The target was an XRE family transcriptional regulator from Rhodococcus hoagii.

Target sequence: MAYAIRLRRDELEHHMAAAGMTQQKDLAAAMHMSEPAISRALNHGRFGEGFIAGLLGAFPSLAFEDFFEIVAEERRYTVRQAAQRLGAPEAWYTEQLIAGVLPGRMIRSQWWLTERDIAACVDRLANSSRS

Starting binder: MPSYREGKAILRSLARSVFGLDDDDEDDFPYFDGDRDEQLAEIFLRILRRHFGVDDITLDDVEEEIRDFRRARRR

All structures and binding effects described here were computed predictions, not laboratory measurements.

## Mutant 1

V18I enlarged a residue in the binder's first helix that lay against target Ile5, Gly48, Glu49 and Ile52. With this mutation, predicted affinity was preserved. Isoleucine touched the same residues, so its extra carbon apparently added little, and the starting design remained the template.

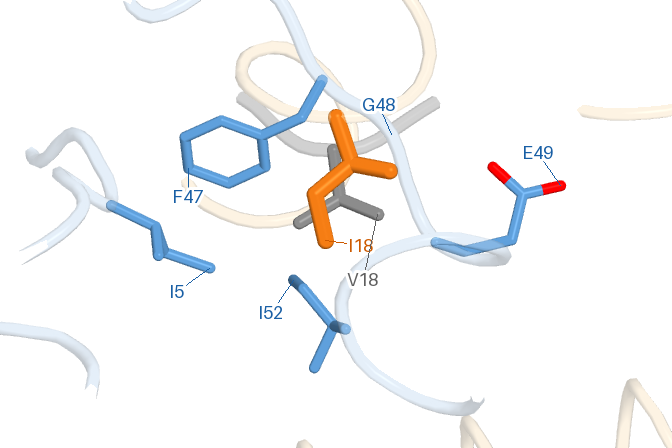
V18I beside target Ile5, Glu49 and Ile52, with the old side chain gray, the new one orange and target residues blue. Each close-up shows one of several predicted models, with close polar atoms joined by dashes; the description keeps to bonds found in a majority of the models.

## Mutant 2

S17Q replaced a first-helix serine that touched target Ala4 and hydrogen-bonded to the Ile5 backbone. The predicted result was a gain, and S17Q entered the template. Glutamine kept both interactions and also rested against Ile5, suggesting that its length added packing without sacrificing the bond.

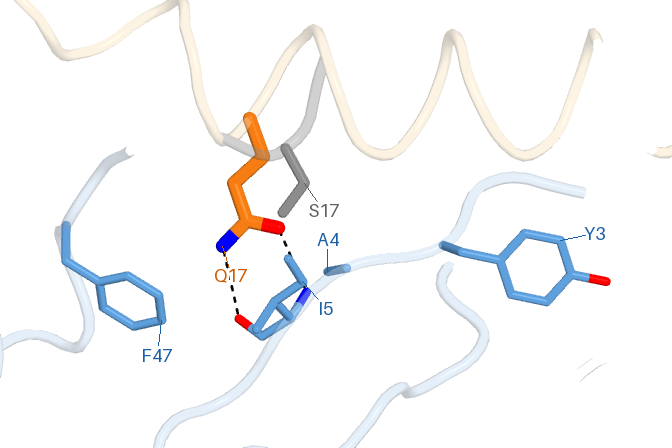
S17Q beside target Tyr3, Ala4 and Ile5.

## Mutant 3

I10F/D24E/F32M/R46N altered binder Ile10 on target Tyr3, loop residues Asp24 near target Arg40 and Phe32 on target Ala53, and binder Arg46, which salt-bridged target Glu65. Modelling suggested far poorer binding. No reliable pose emerged, and no single mutation could be blamed.

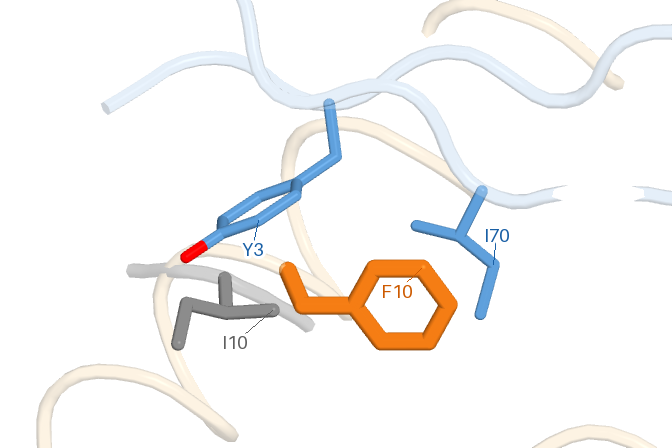
I10F beside target Tyr3 and Ile70.

## Mutant 4

L14I/V18K changed two first-helix residues: Leu14 touched target Tyr3 and Ile5, while Val18 met target Glu49 through packing and a backbone hydrogen bond. Against the template, this mutant lost heavily on predicted affinity. Its placement was uncertain; burying lysine's charge or putting a beta-branched residue in the helix may have hurt.

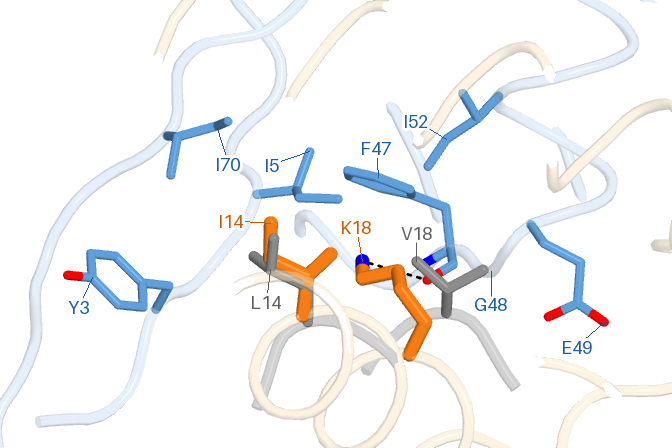
L14I/V18K beside target Tyr3, Ile5, Glu49 and Ile52.

## Mutant 5

S13R/D28T replaced first-helix Ser13, hydrogen-bonded to the target's Tyr3 backbone, and loop Asp28, which contacted target Met33 and Ser34. The binding outlook was likely neutral, and neither mutation was kept. Arg13 reached target Met1 and Ala2, Thr28 lost steady contact, and binder Asp27 paired with target Arg40, so gains and losses may have cancelled.

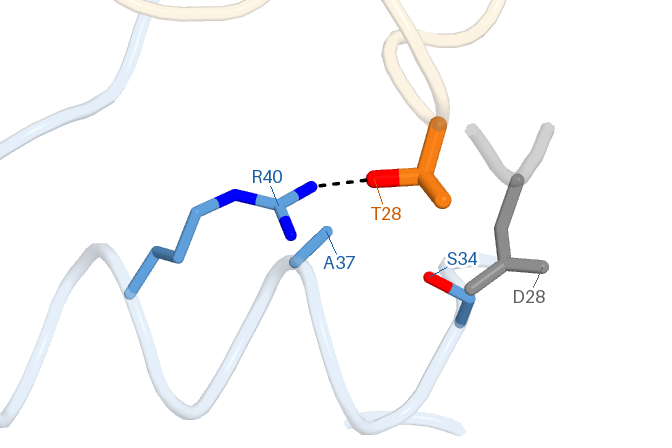
D28T near target Ser34, Ala37 and Arg40, with the old binder laid onto the new pose.

## Mutant 6

R70Y replaced the third-helix arginine that formed a salt bridge with target Glu49. With tyrosine there, predicted affinity slipped. The complex could not be modelled confidently, but losing the charge pair was a plausible cause.

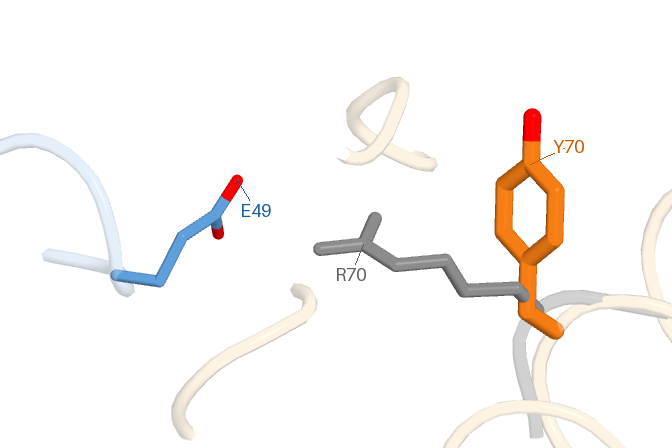
R70Y beside target Glu49.

## Mutant 7

K8M/L21V changed first-helix Lys8, which had no steady target contact, and loop Leu21, which touched target Phe47 and Gly48. The computed binding call was a gain, and both mutations joined the template. Val21 additionally touched target Arg46, while Met8 stayed out of contact. A better loop fit was possible, though neither mutation was tested alone.

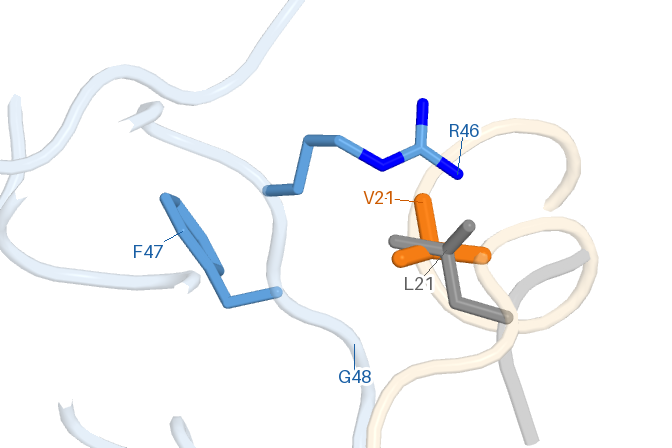
L21V beside target Arg46, Phe47 and Gly48.

## Mutant 8

I43A/H51E/F52Y/R70D altered binder Ile43 on target Leu56 and Phe64, His51 on target Ile70, Phe52 on target Tyr3 and Ile70, and the Arg70 bridge to target Glu49. The prediction pointed to far poorer binding, with no dependable pose. Reduced packing and an acid facing Glu49 could both have contributed.

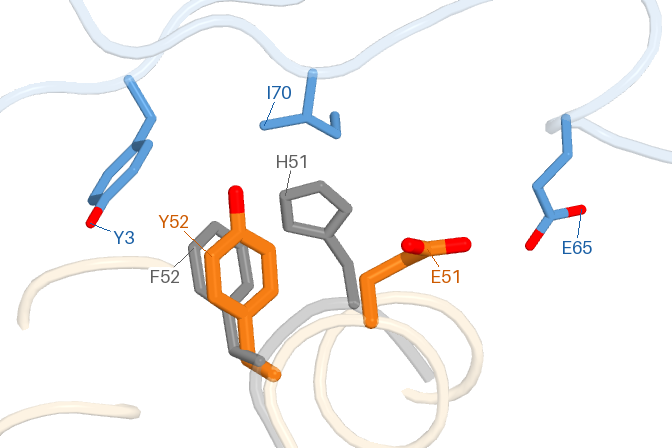
H51E/F52Y near target Tyr3, Glu65 and Ile70, with the mutant laid onto the earlier pose.

## Mutant 9

F52W enlarged the second-helix ring that rested on target Tyr3 and Ile70. Against the template, it lost by a wide margin on predicted affinity. Its contacts could not be established, but the bulkier indole probably did not fit.

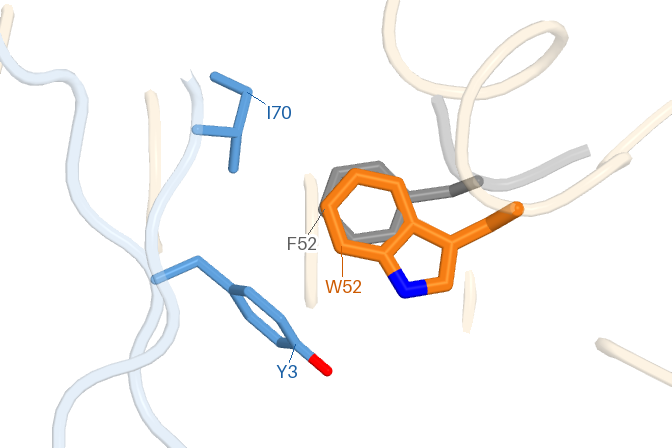
F52W beside target Tyr3 and Ile70.

## Mutant 10

V21F/R50Y changed loop Val21, on target Arg46, Phe47 and Gly48, and second-helix Arg50, salt-bridged to target Glu65. The predicted binding outlook was neutral, leaving the template unchanged. Phe21 kept the same partners and Tyr50 had no steady ones, hinting that this salt bridge was dispensable.

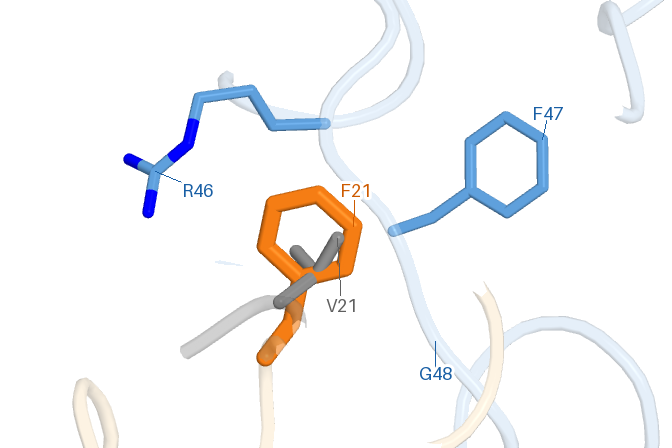
V21F beside target Arg46, Phe47 and Gly48.

## Mutant 11

R70A truncated the binder arginine paired with target Glu49. With alanine there, modelled affinity fell. Ala70 made no steady contact, although binder Val18 gained packing on target Gly48 and Ile52. Since both small and large neutral replacements fared worse, the positive charge probably mattered.

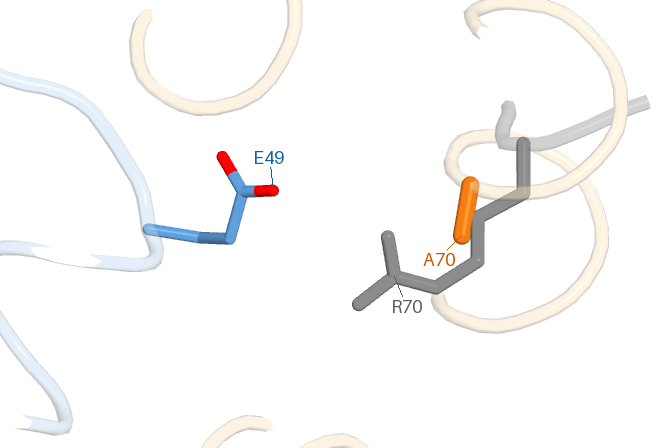
R70A beside target Glu49.

## Mutant 12

R50F/F52E replaced binder Arg50, paired with target Glu65, and Phe52, which lay on target Tyr3 and Ile70. The computed call was a large loss, without a trustworthy pose. Placing a carboxylate against hydrophobic residues seemed the likelier cause, though it was not isolated.

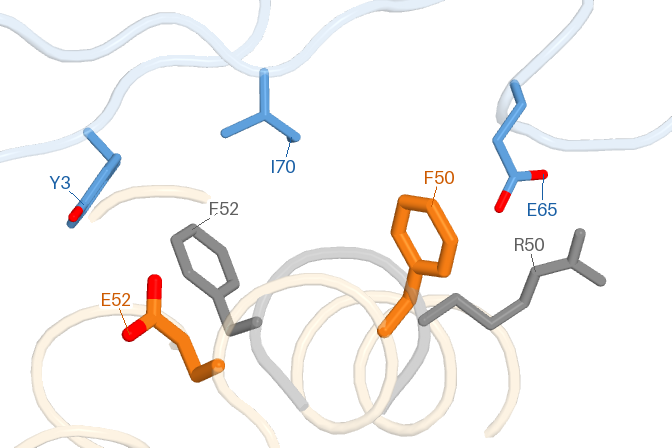
R50F/F52E near target Tyr3, Glu65 and Ile70, with the mutant laid onto the earlier pose.

## Mutant 13

I43T put a smaller, polar residue where the second helix met target Leu56 and Phe64. Modelling suggested poorer binding. Thr43 retained both partners, but binder Arg46 lost its salt bridge to target Glu65. A hydroxyl probably suited this nonpolar patch less well.

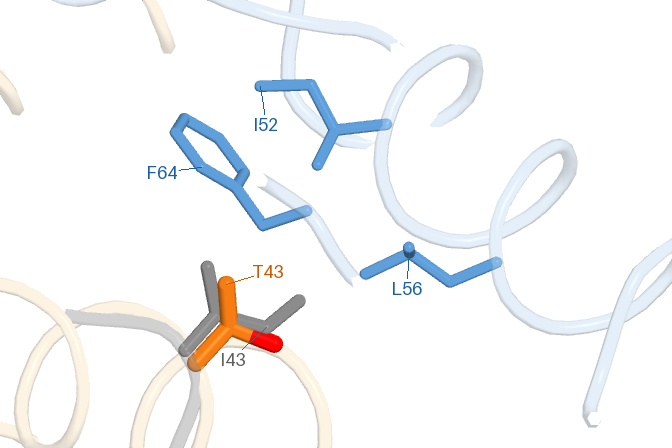
I43T beside target Ile52, Leu56 and Phe64.

## Mutant 14

I10W/D23G/R36N/I43W changed binder Ile10 on target Tyr3 and Ile43 on target Leu56 and Phe64, plus Asp23 and Arg36, which only grazed the target. This mutant fell far behind the template on predicted affinity. It could not be placed reliably; two tryptophans might have crowded the interface.

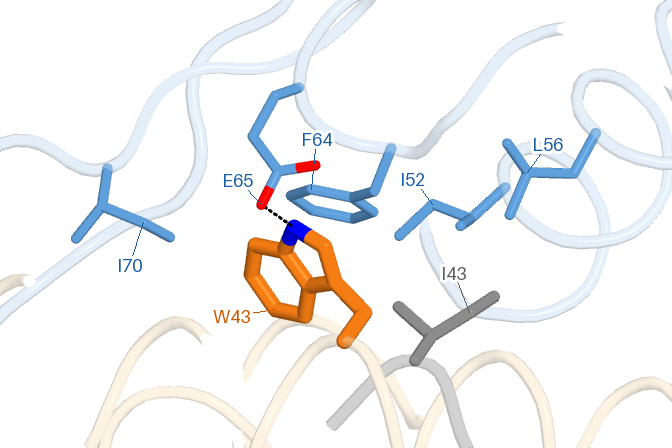
I43W beside target Leu56, Phe64 and Ile70.

## Mutant 15

Q39L replaced a second-helix glutamine that had no steady target contact. The predicted binding outlook was strongly positive, and Q39L entered the template. Leucine settled against target Ala53 and Leu56, probably extending the buried hydrophobic surface. The gain came despite several lost contacts, including binder Arg50's bridge to target Glu65.

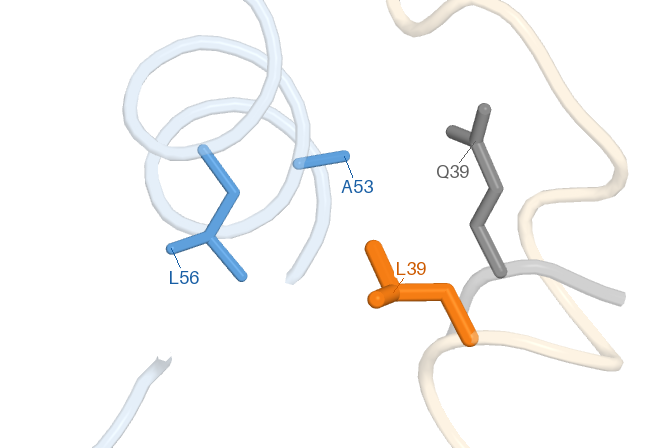
Q39L beside target Ala53 and Leu56.

## Mutant 16

D23E/F29S/G34E/L40F changed three loop residues and second-helix Leu40. Binder Asp23 skimmed target Gly48 through Phe51, Phe29 shared a backbone hydrogen bond with target His32, Gly34 had no steady partner, and Leu40 brushed target Glu49 and Ile52. With these mutations, predicted affinity climbed, and all four were kept.

Phe40 now pressed against target Glu49 and Ile52, while Ser29 bonded to the target's Met31 backbone and touched Met33. Neither new glutamate made steady contact. Fuller packing or a resettled loop could have explained the gain.

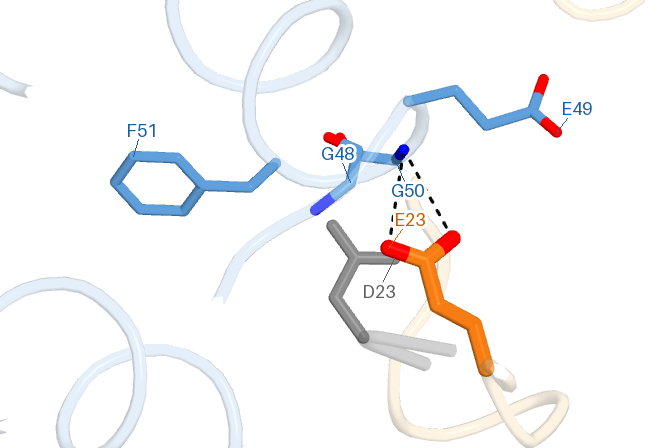
D23E near target Gly48 through Phe51, with the old binder laid onto the new pose.

## Mutant 17

F52Y added a hydroxyl to the binder ring on target Tyr3 and Ile70. The computed binding call was a loss. Tyr52 still touched Tyr3, but both it and binder His51 lost target Ile70. Like the tryptophan result, this suggested a snug site suited to phenylalanine.

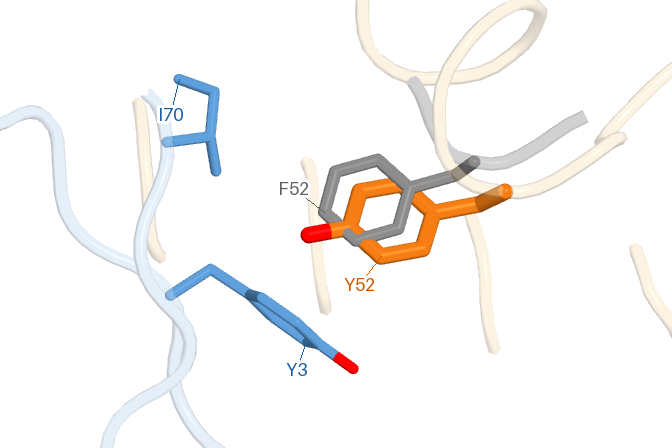
F52Y beside target Tyr3 and Ile70.

## Mutant 18

Y31E replaced a loop tyrosine lying across target Met31, His32, Gly54, Gly57 and Ala58. The prediction indicated poorer binding. Glu31 found no steady partner, and binder Ser29 lost its contacts too, suggesting that the ring had anchored this stretch of loop.

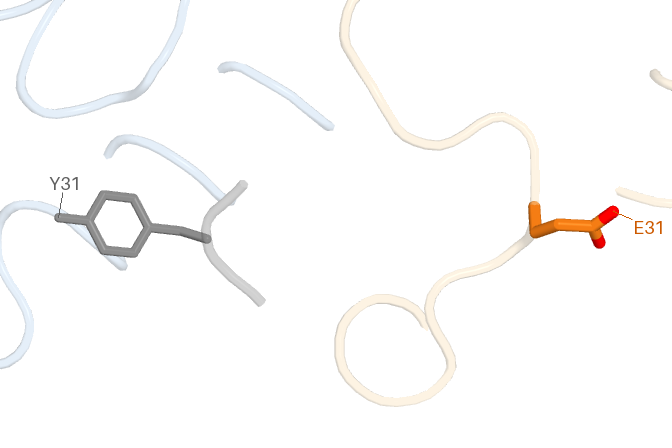
Y31E, with the old binder laid onto the new pose and no target residue close enough to draw.

## Mutant 19

V21Y enlarged the loop valine that by then touched only target Gly48. It tied with the template on predicted affinity and was not kept. Tyr21 also reached target Arg46 and Phe47; the contacts did not explain why this brought no benefit.

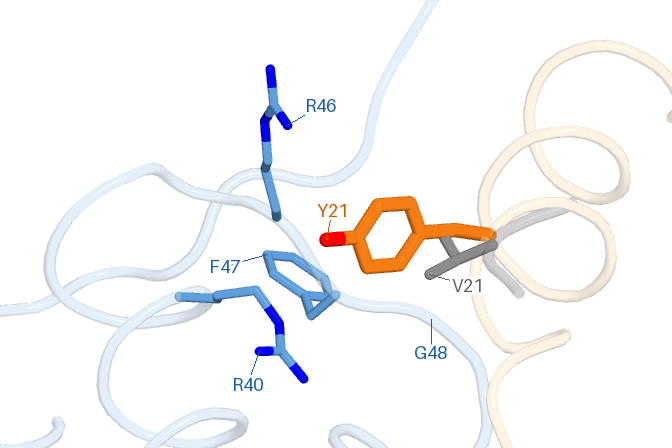
V21Y beside target Arg40, Arg46, Phe47 and Gly48.

## Final design

The best design was mutant 16, carrying K8M/S17Q/L21V/D23E/F29S/G34E/Q39L/L40F. It was predicted to bind far better than the start, with a confidently modelled interface.

Final binder: MPSYREGMAILRSLARQVFGVDEDDEDDSPYFDEDRDELFAEIFLRILRRHFGVDDITLDDVEEEIRDFRRARRR

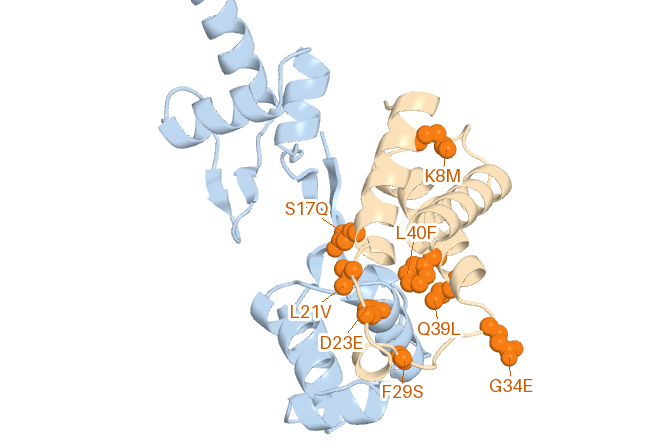
The final complex, with the target pale blue, the binder pale orange and side chains that differ from the start as orange spheres.

## What the predictions favored

The predictions favored a hydrophobic face on the binder's second helix: Leu39 on target Ala53 and Leu56, Ile43 on target Phe64, and Phe52 on target Tyr3 and Ile70. Single mutations supported each of these, whereas Phe40, on target Glu49 and Ile52, arrived only in a group.

Elsewhere they favored an aromatic loop anchor at binder position 31, glutamine at 17 bonding to the target's Ile5 backbone, and arginine at 70 opposite target Glu49. Binder Ile10, Leu14 and Val18 supplied first-helix packing, and binder Arg46 paired with target Glu65, though their individual importance was unresolved. Binder position 21 tolerated aromatic rings without evident benefit.

The binder changes to avoid, by these predictions, were a larger or more polar residue at 52, a small polar one at 43, an acid at 31, and removal of the positive charge at 70.